# Mutating a minibinder against an AbiEii nucleotidyl transferase

The target was the nucleotidyl transferase AbiEii toxin of a type IV toxin–antitoxin system from Sphingobacterium, and the binder was a 76-residue miniprotein. All structures and outcomes here are model predictions, and experiments might show something different.

Target sequence: MIVGGYALAMHGQPRYTGDLDIWIDVSEHNAALMVNVIHDFGMGSLGLVEEDFLRPGYITQIGNPPLRIDILNDIDGITFSEAKENRQVIEVEDLKIFYIGVFDFIKNKEASGRPQDLIDIVEIKKKNKIK

Starting design: QPVFNFDDFDKGRPVTEESIKEGVRIVKKVLKEVEEDPDESDEEVVEKLVEAAGGNPAAFLIALWLAMLYLARRRR

Predicted complex (target, then binder):
């Protein structure tokens, strides 16, 4: 599911970011799928292995800003199963993009607590009329 | 690693909801063309995505991510 600055933009607040942050549901099946997807797109030379998508707290970075994808095994303050229940979706025919729900975004940013994270909380609340 | 021409992308452009929706439109179009030409390589798909994105990095990354997922499902 999409998190971070792209998710903030999907909730109506434009954001300067060079990274697409993707939070994965960690499992042996999804780790194997991630390795296969990366290899199939000609990125097998990166030497990524299934453990990179299983290790708690790991972040896999592919590319450089403004064309960087970050694959996140975890985020602060919330579990994937909790966030999955409130995730939003953009659906075009058989293509689906899932992104973090507004309240789970706030939980994540509150737990991280960096200056930009606190700004992001203020902006997402304002755009979505949350007190 | 696929070759991206970073000089063709606008580094000062904010990510917006419209940028992300544009990425979805781009990948839908390109994947339809891939369905009609099964000999198309992953590199050719990426080139189509770069051109269609028109220098919009958010639209490109969204389109690229979806194309990668699509190709993963289509591999034998």
């Amino acid at each position: 599911m999409i998190v971070g600055g792209y998710a903030l933009a999907m909730h109506g607040q434009p954001r300067y970011t060079g990274d697409l942050d993707i939070w994965i549901d960690v499992s042996e099946h999804n780790a194997a799928l991630m390795v296969n997807v990366i290899h199939d797109f000609g990125m097998g030379s990166l030497g990524l292995v299934e453990e990179d998508f299983l290790r708690p707290g790991y972040i896999t970075q592919i590319g450089n800003p403004p064309l960087r994808i970050d694959i996140l095994n975890d985020i602060d303050g919330i579990t994937f199963s909790e966030a999955k229940e409130n995730r939003q979706v953009i659906e075009v025919e058989d293509l689906k993009i899932f992104y973090i729900g507004v309240f789970d975004f706030i939980k994540n940013k509150e737990a991280s607590g960096r200056p930009q994270d606190l700004i992001d909380i203020v902006e997402i609340k304002k755009k979505n009329k949350i007190k | 690693q696929p070759v991206f021409n970073f000089d063709d992308f606008d580094k000062g452009r904010p990510v917006t909801e419209e940028s992300i929706k544009e990425g979805v439109r781009i990948v839908k179009k390109v994947l339809k063309e891939v369905e009609e030409d099964p000999d198309e390589s992953d590199e050719e798909v990426v080139e189509k995505l770069v051109e269609a994105a028109g220098g919009n990095p958010a639209a490109f990354l969204i389109a690229l991510w979806l194309a990668m997922l699509y190709l993963a499902r289509r591999r034998r």

The starting design laid its third helix across a largely hydrophobic target surface that included Tyr6, Leu20, Ile22, Val37, Phe41 and Leu67. Its first helix reached the target's Met10, Val92 and Leu95, and its second touched Phe41. The binder's long N-terminal loop ran past target Pro66 and Leu67, then alongside target residues 14 to 17.

## A67L

Binder Ala67, in the third helix, only grazed target Phe41. Scoring A67L suggested essentially unchanged binding, and it was not kept. Leucine did pack against Phe41, but several binder residues already touched that ring, so another may have added little.

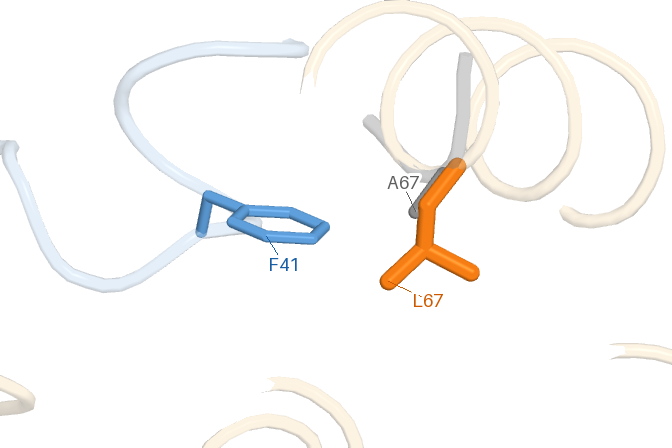
A67L beside target Phe41, with the old side chain gray, the new one orange and target residues blue, as in all the close-ups. Only one of the repeated predictions is pictured each time, with dashes for its possible hydrogen bonds; the text counts only contacts that most of the models share.

## M68V

Next door, binder Met68 lay against target Val37, Ile38, Phe41 and Met43. When M68V was examined, predicted binding was largely unaffected, and methionine stayed. The shorter valine reached only Phe41. New contacts elsewhere, such as binder Tyr70 with target Leu95, may have offset the loss.

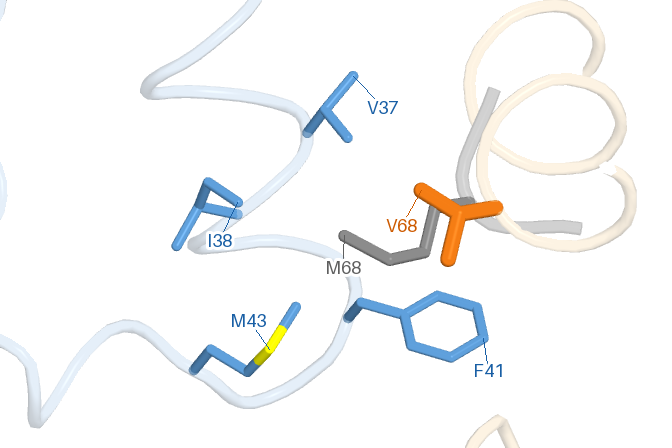
M68V with target Val37, Ile38, Phe41 and Met43.

## V15M + T16V

In the binder's loop, Val15 packed against target Tyr6, Ala9 and Thr17 and shared a backbone hydrogen bond with Arg15, while Thr16 touched target Pro14. Predicted affinity after V15M + T16V was greatly reduced, and the pair was discarded. The pose shifted: Met15 found no stable partner, Val16 moved onto target Ala9 and Met10, and the loop lost contacts with target Pro66 and Leu67. A snugly fitted anchor had probably been dislodged, although neither mutation was tested alone.

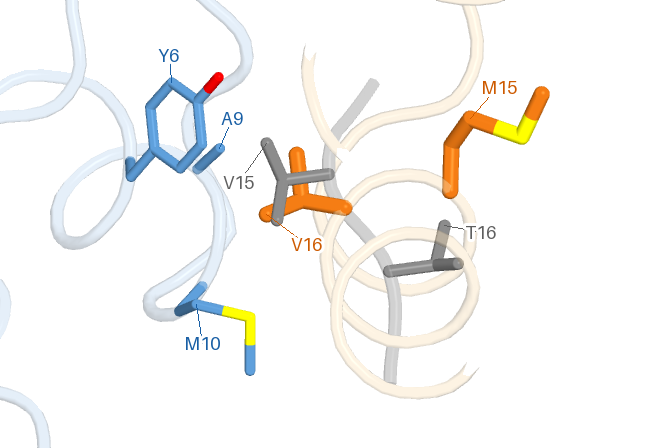
V15M + T16V near target Tyr6, Ala9 and Met10, with the old binder laid onto the new pose.

## P14K

Binder Pro14, also in the loop, rested on target Tyr16. Against the best design so far, the computed outcome of P14K was flat, so proline remained. Lysine extended the contact to target Pro14 and Arg15, but a flexible side chain may pay for such packing with lost freedom.

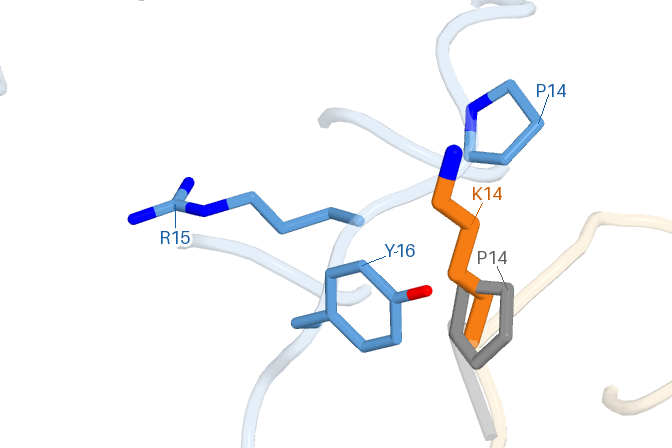
P14K with target Pro14, Arg15 and Tyr16.

## P14W

P14W replaced the same proline over target Tyr16 with a large aromatic residue. The modelled interaction kept roughly the strength of the best design so far, and the variant was set aside. Tryptophan touched the same target residues as lysine had, suggesting a site with spare room but little reward for filling it.

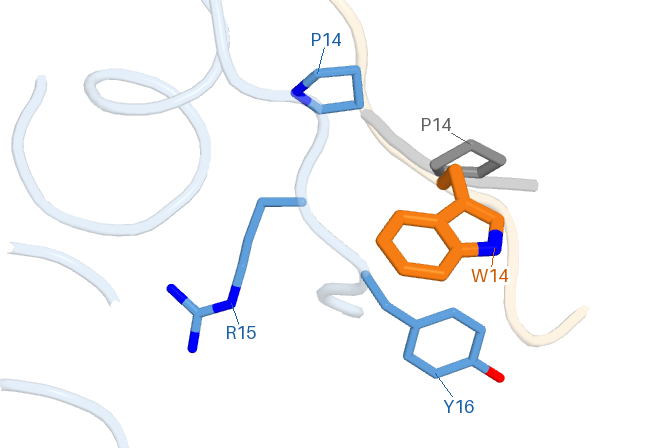
P14W with target Pro14, Arg15 and Tyr16.

## L61W

Binder Leu61, in the third helix, sat against target Leu20, Leu67 and Ile69. Scoring L61W suggested poorer binding, so leucine was retained. Tryptophan kept those partners and added target Arg68, but binder Phe60 lost target Leu67 and binder Pro57 moved off target Pro66. The bulky ring probably disturbed its neighbors' packing.

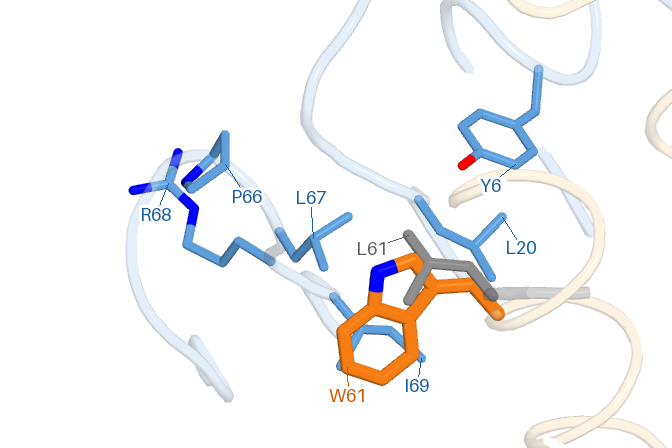
L61W among target Tyr6, Leu20, Pro66, Leu67, Arg68 and Ile69.

## F6T

Binder Phe6, early in the loop, packed against target Leu67. Predicted binding was enhanced by F6T, and this variant became the best design so far. Threonine touched both Pro66 and Leu67 of the target, and binder Val3 gained contacts with target Met43, Leu46 and Ile62. The smaller side chain may have let the loop settle more closely onto the surface.

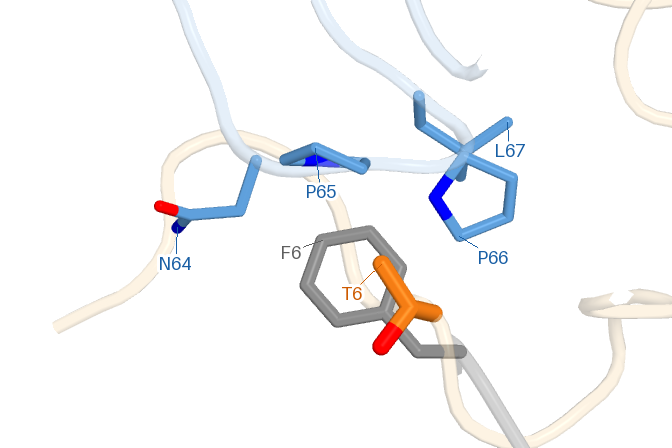
F6T beside target Asn64, Pro65, Pro66 and Leu67.

## D42N

In the F6T design, binder Asp42 of the second helix lay against target Asp40 and Phe41. Computed affinity after D42N was about the same, and the mutation was not adopted. Asparagine removed a negative charge near Asp40 and formed a hydrogen bond to its backbone. Such a bond competes with water, which may explain the lack of a clear gain.

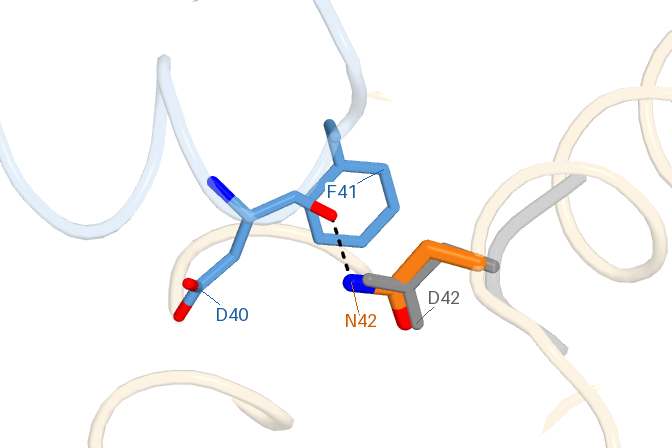
D42N with target Asp40 and Phe41.

## D10M

Binder Asp10, in the loop, made only glancing contact with target Pro66. The computed effect of D10M on binding was negative, and aspartate stayed. Methionine reached target Tyr16, but binder Val3 lost its newly gained contacts. Aspartate may have mattered more for the loop's shape than for touching the target.

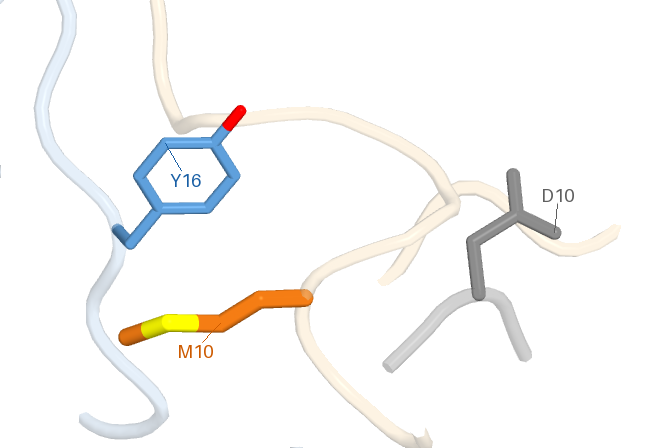
D10M near target Tyr16, with the old binder laid onto the new pose.

## F9W

The neighboring binder residue, Phe9, packed against target Leu67. With F9W, the modelled interaction lost strength against the best design so far, and the variant was dropped. Tryptophan still touched Leu67, but binder Val3 lost target Leu46 and Ile62, and binder Phe4 lost target Met43. The larger ring may have displaced the start of the loop.

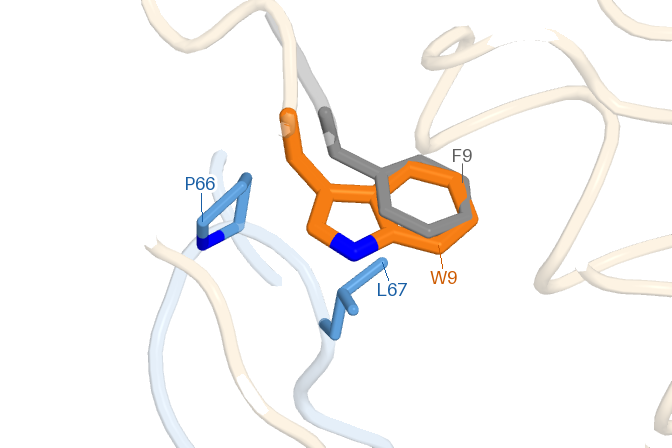
F9W with target Pro66 and Leu67.

## L31E

Binder Leu31, in the first helix, now only brushed target Leu95. Scoring L31E suggested little change in binding, and it was not carried forward. Glutamate brought a like charge close to target Asp94, but binder Lys28 formed a salt bridge with that aspartate, perhaps compensating for the repulsion.

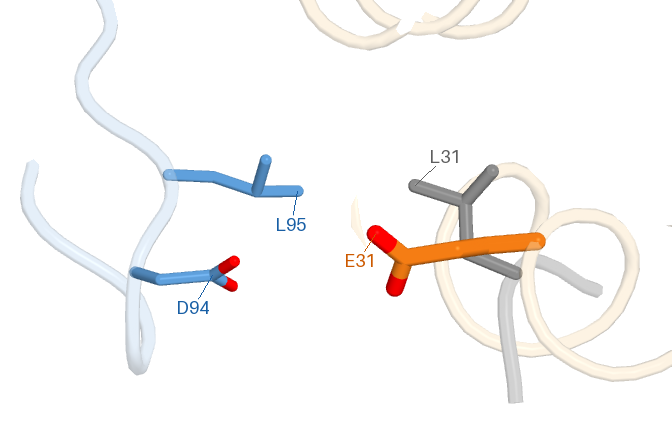
L31E near target Asp94 and Leu95.

## A72S

Binder Ala72, late in the third helix, touched target Val37. A72S left predicted binding essentially unaffected, so alanine remained. Serine, only slightly larger, kept the same partner. A new salt bridge between binder Arg76 and target Asp40 brought no evident benefit.

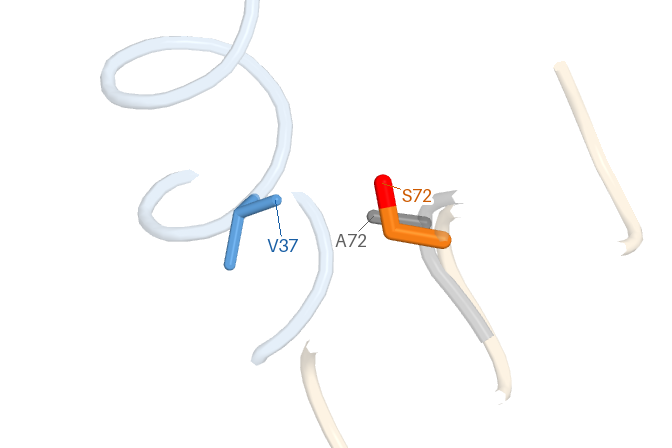
A72S beside target Val37.

## D10K

D10K reversed the charge of binder Asp10, which lay just within reach of target Pro66. Predicted affinity was reduced, and the mutation was rejected. Lysine made no lasting target contact, and binder Phe4 lost target Met43. Both a hydrophobic and a positive replacement had now fared worse, consistent with aspartate helping to organize the loop.

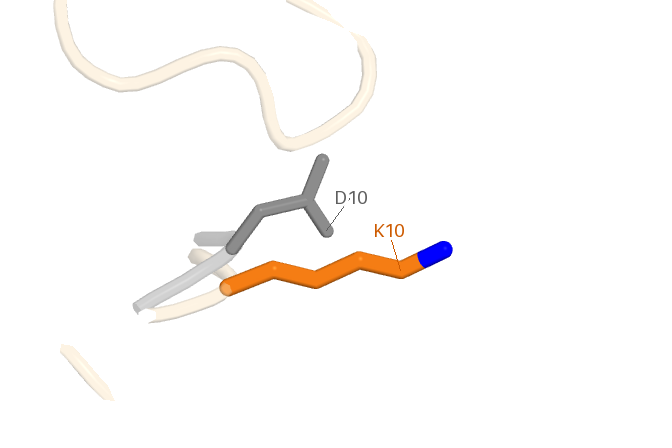
D10K, with no target residue close enough to be drawn.

## F4L + P14V

In the binder's loop, Phe4 packed against target Met43 and Leu67, and Pro14 against target Tyr16. Compared with the best design so far, F4L + P14V was computed to be unfavorable for binding and was not kept. Val14 still touched Tyr16, whereas Leu4 had no steady partner and binder Val3 lost its contacts. The earlier tolerance at position 14 casts suspicion on F4L, but no variant isolated it.

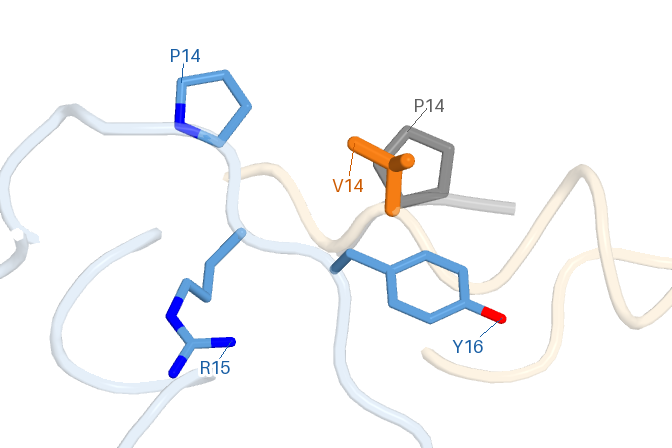
P14V with target Pro14, Arg15 and Tyr16.

## I62K + L64I

In the binder's third helix, Ile62 packed against target Tyr6 and Leu20, and Leu64 against target Phe41. The modelled interaction of I62K + L64I lost a great deal of strength, and the pair was abandoned. The variant could not be placed reliably on the target, so its contacts are unknown. Burying a lysine's charge in hydrophobic surroundings is a plausible cause, although the β-branched isoleucine may also have fitted poorly.

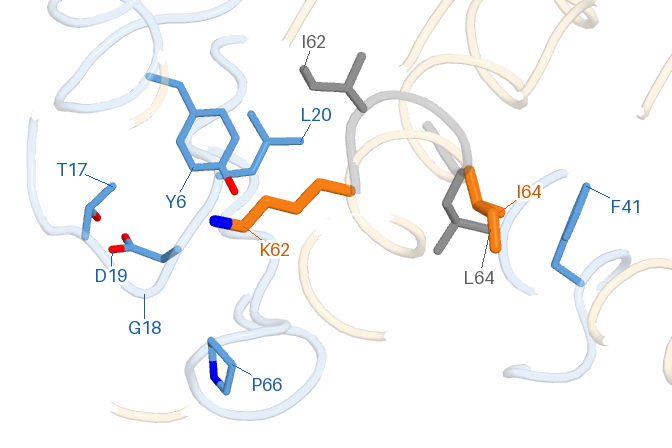
I62K + L64I laid onto the earlier design's pose, near target residues including Tyr6, Leu20 and Phe41.

## F9Y + R13I

Binder Phe9 lay on target Leu67, while binder Arg13, further along the loop, scarcely met target Tyr16. Scoring F9Y + R13I suggested poorer binding, and neither was retained. Ile13 packed against target Pro66 and made a backbone hydrogen bond with Thr17. However, Tyr9 left Leu67 and only skimmed Pro66, and binder Val3 again lost its contacts. The loop's rearrangement apparently cost more than it gained, though the two mutations' shares cannot be separated.

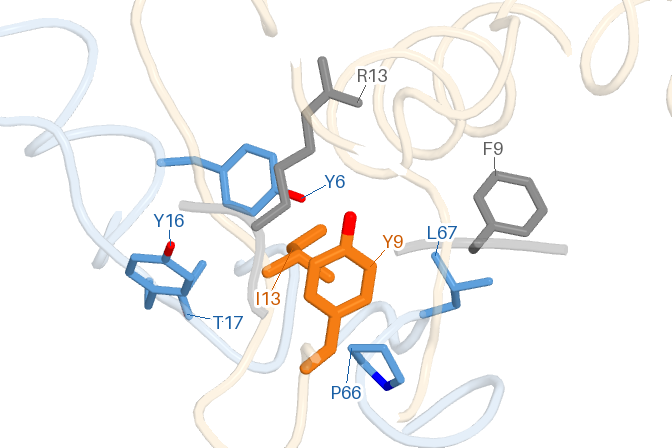
F9Y + R13I with target Tyr6, Tyr16, Thr17, Pro66 and Leu67.

## F60L

Binder Phe60, in the third helix, also packed against target Leu67. Predicted binding was diminished by F60L, so phenylalanine stayed. Leucine preserved that contact, yet binder Val3 lost target Leu46 and binder Phe4 lost target Met43. The aromatic ring may have helped hold the N-terminal loop in position.

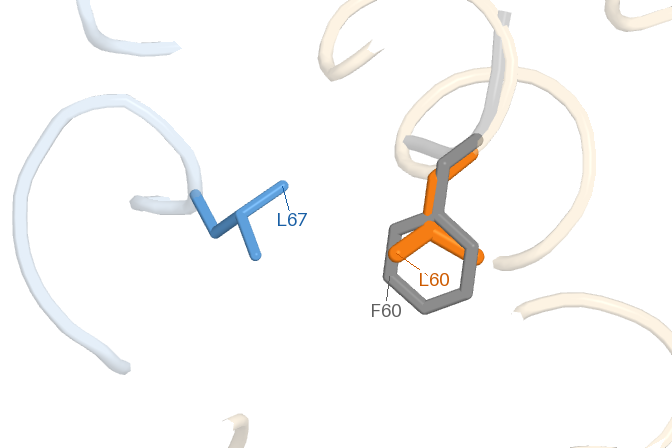
F60L beside target Leu67.

## T6I + E17V

Binder Thr6 touched target Pro66 and Leu67, and binder Glu17, in the first helix, lightly contacted target Ala9, Met10 and Gly12. Computed affinity after T6I + E17V was reduced, and the variant was discarded. Ile6 added target Asn64 and Val17 packed against Met10, but binder Val3 lost its contacts. This fits a preference for a small or polar residue at position 6, although E17V could also have been responsible.

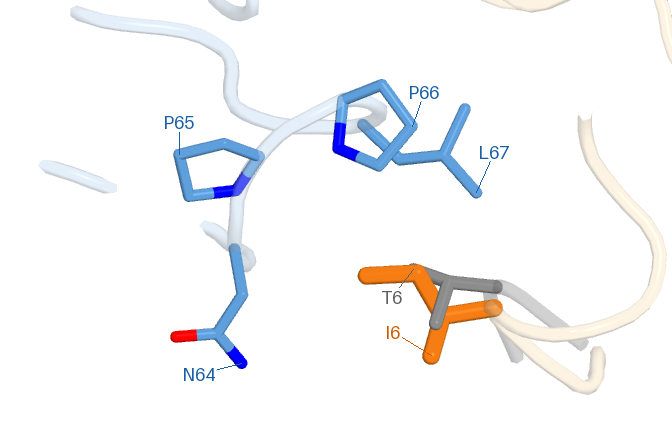
T6I with target Asn64, Pro65, Pro66 and Leu67.

## D42N + A72Y

Binder Asp42 lay against target Asp40 and Phe41, and binder Ala72 against target Val37. The computed outcome of D42N + A72Y was positive for binding, and the variant replaced F6T alone as the best design so far. Asn42 formed hydrogen bonds to the backbone of Asp40 and Phe41, while Tyr72 spread along the target helix over Leu33, Asn36, Val37 and Asp40.

Since D42N alone had changed little, the gain probably came from tyrosine covering surface that alanine and serine could not reach. A72Y was never tested alone, however, so the two mutations may have cooperated.

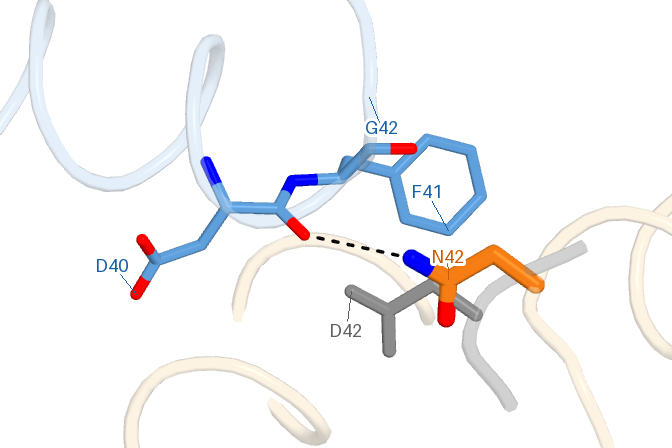
D42N with target Asp40, Phe41 and Gly42.

## The final design

The best design overall carried F6T + D42N + A72Y. It was predicted to bind far better than the starting design, with a confidently modelled interface.

Final sequence: QPVFNTDDFDKGRPVTEESIKEGVRIVKKVLKEVEEDPDESNEEVVEKLVEAAGGNPAAFLIALWLAMLYLYRRRR

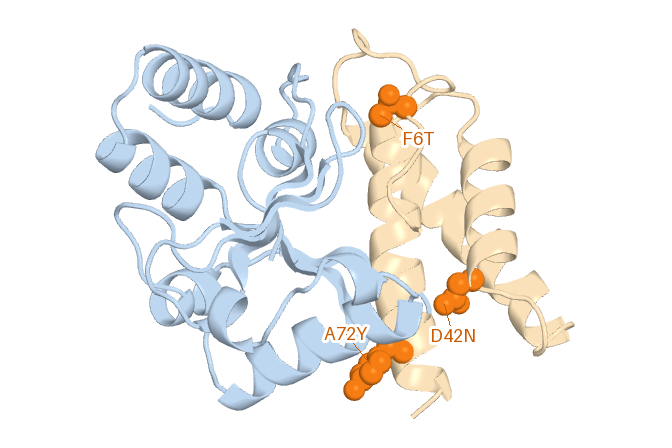
The final complex, with the target pale blue, the binder pale orange and the side chains that differ from the start shown as orange spheres.

## What this target wants from a binder

The predictions favor a hydrophobic helix face fitted closely to the target. On the binder, this meant aromatic Phe60 against target Leu67, medium-sized aliphatic Leu61 and Ile62 around target Leu20, Leu64 against target Phe41, and Trp65 against target Ile22 and Met34, though Trp65 was never varied. Binder position 68 accepted methionine or valine. Further along, they favor a large aromatic residue at binder position 72, covering the target helix from Leu33 to Asp40, together with a neutral hydrogen-bond donor at binder position 42.

In the binder's loop, the predictions favor small, polar threonine at position 6 beside target Pro66 and Leu67. They also favor keeping Phe4, Phe9, Asp10 and the Val15–Thr16 segment with its backbone hydrogen bond to target Arg15, although some of these were changed only in pairs. Binder Val3 often lost contacts in variants predicted to be weaker, but it had no steady contact in the final design either, so it does not appear essential.

The changes to avoid, on these predictions, are tryptophan at binder positions 9 and 61, methionine or lysine at 10, leucine at 60 and, probably, a buried charge at 62. Extra contacts at binder positions 14 and 67 brought no predicted gain. A larger side chain seems useful against this target only where it covers open surface without unsettling the packing around it.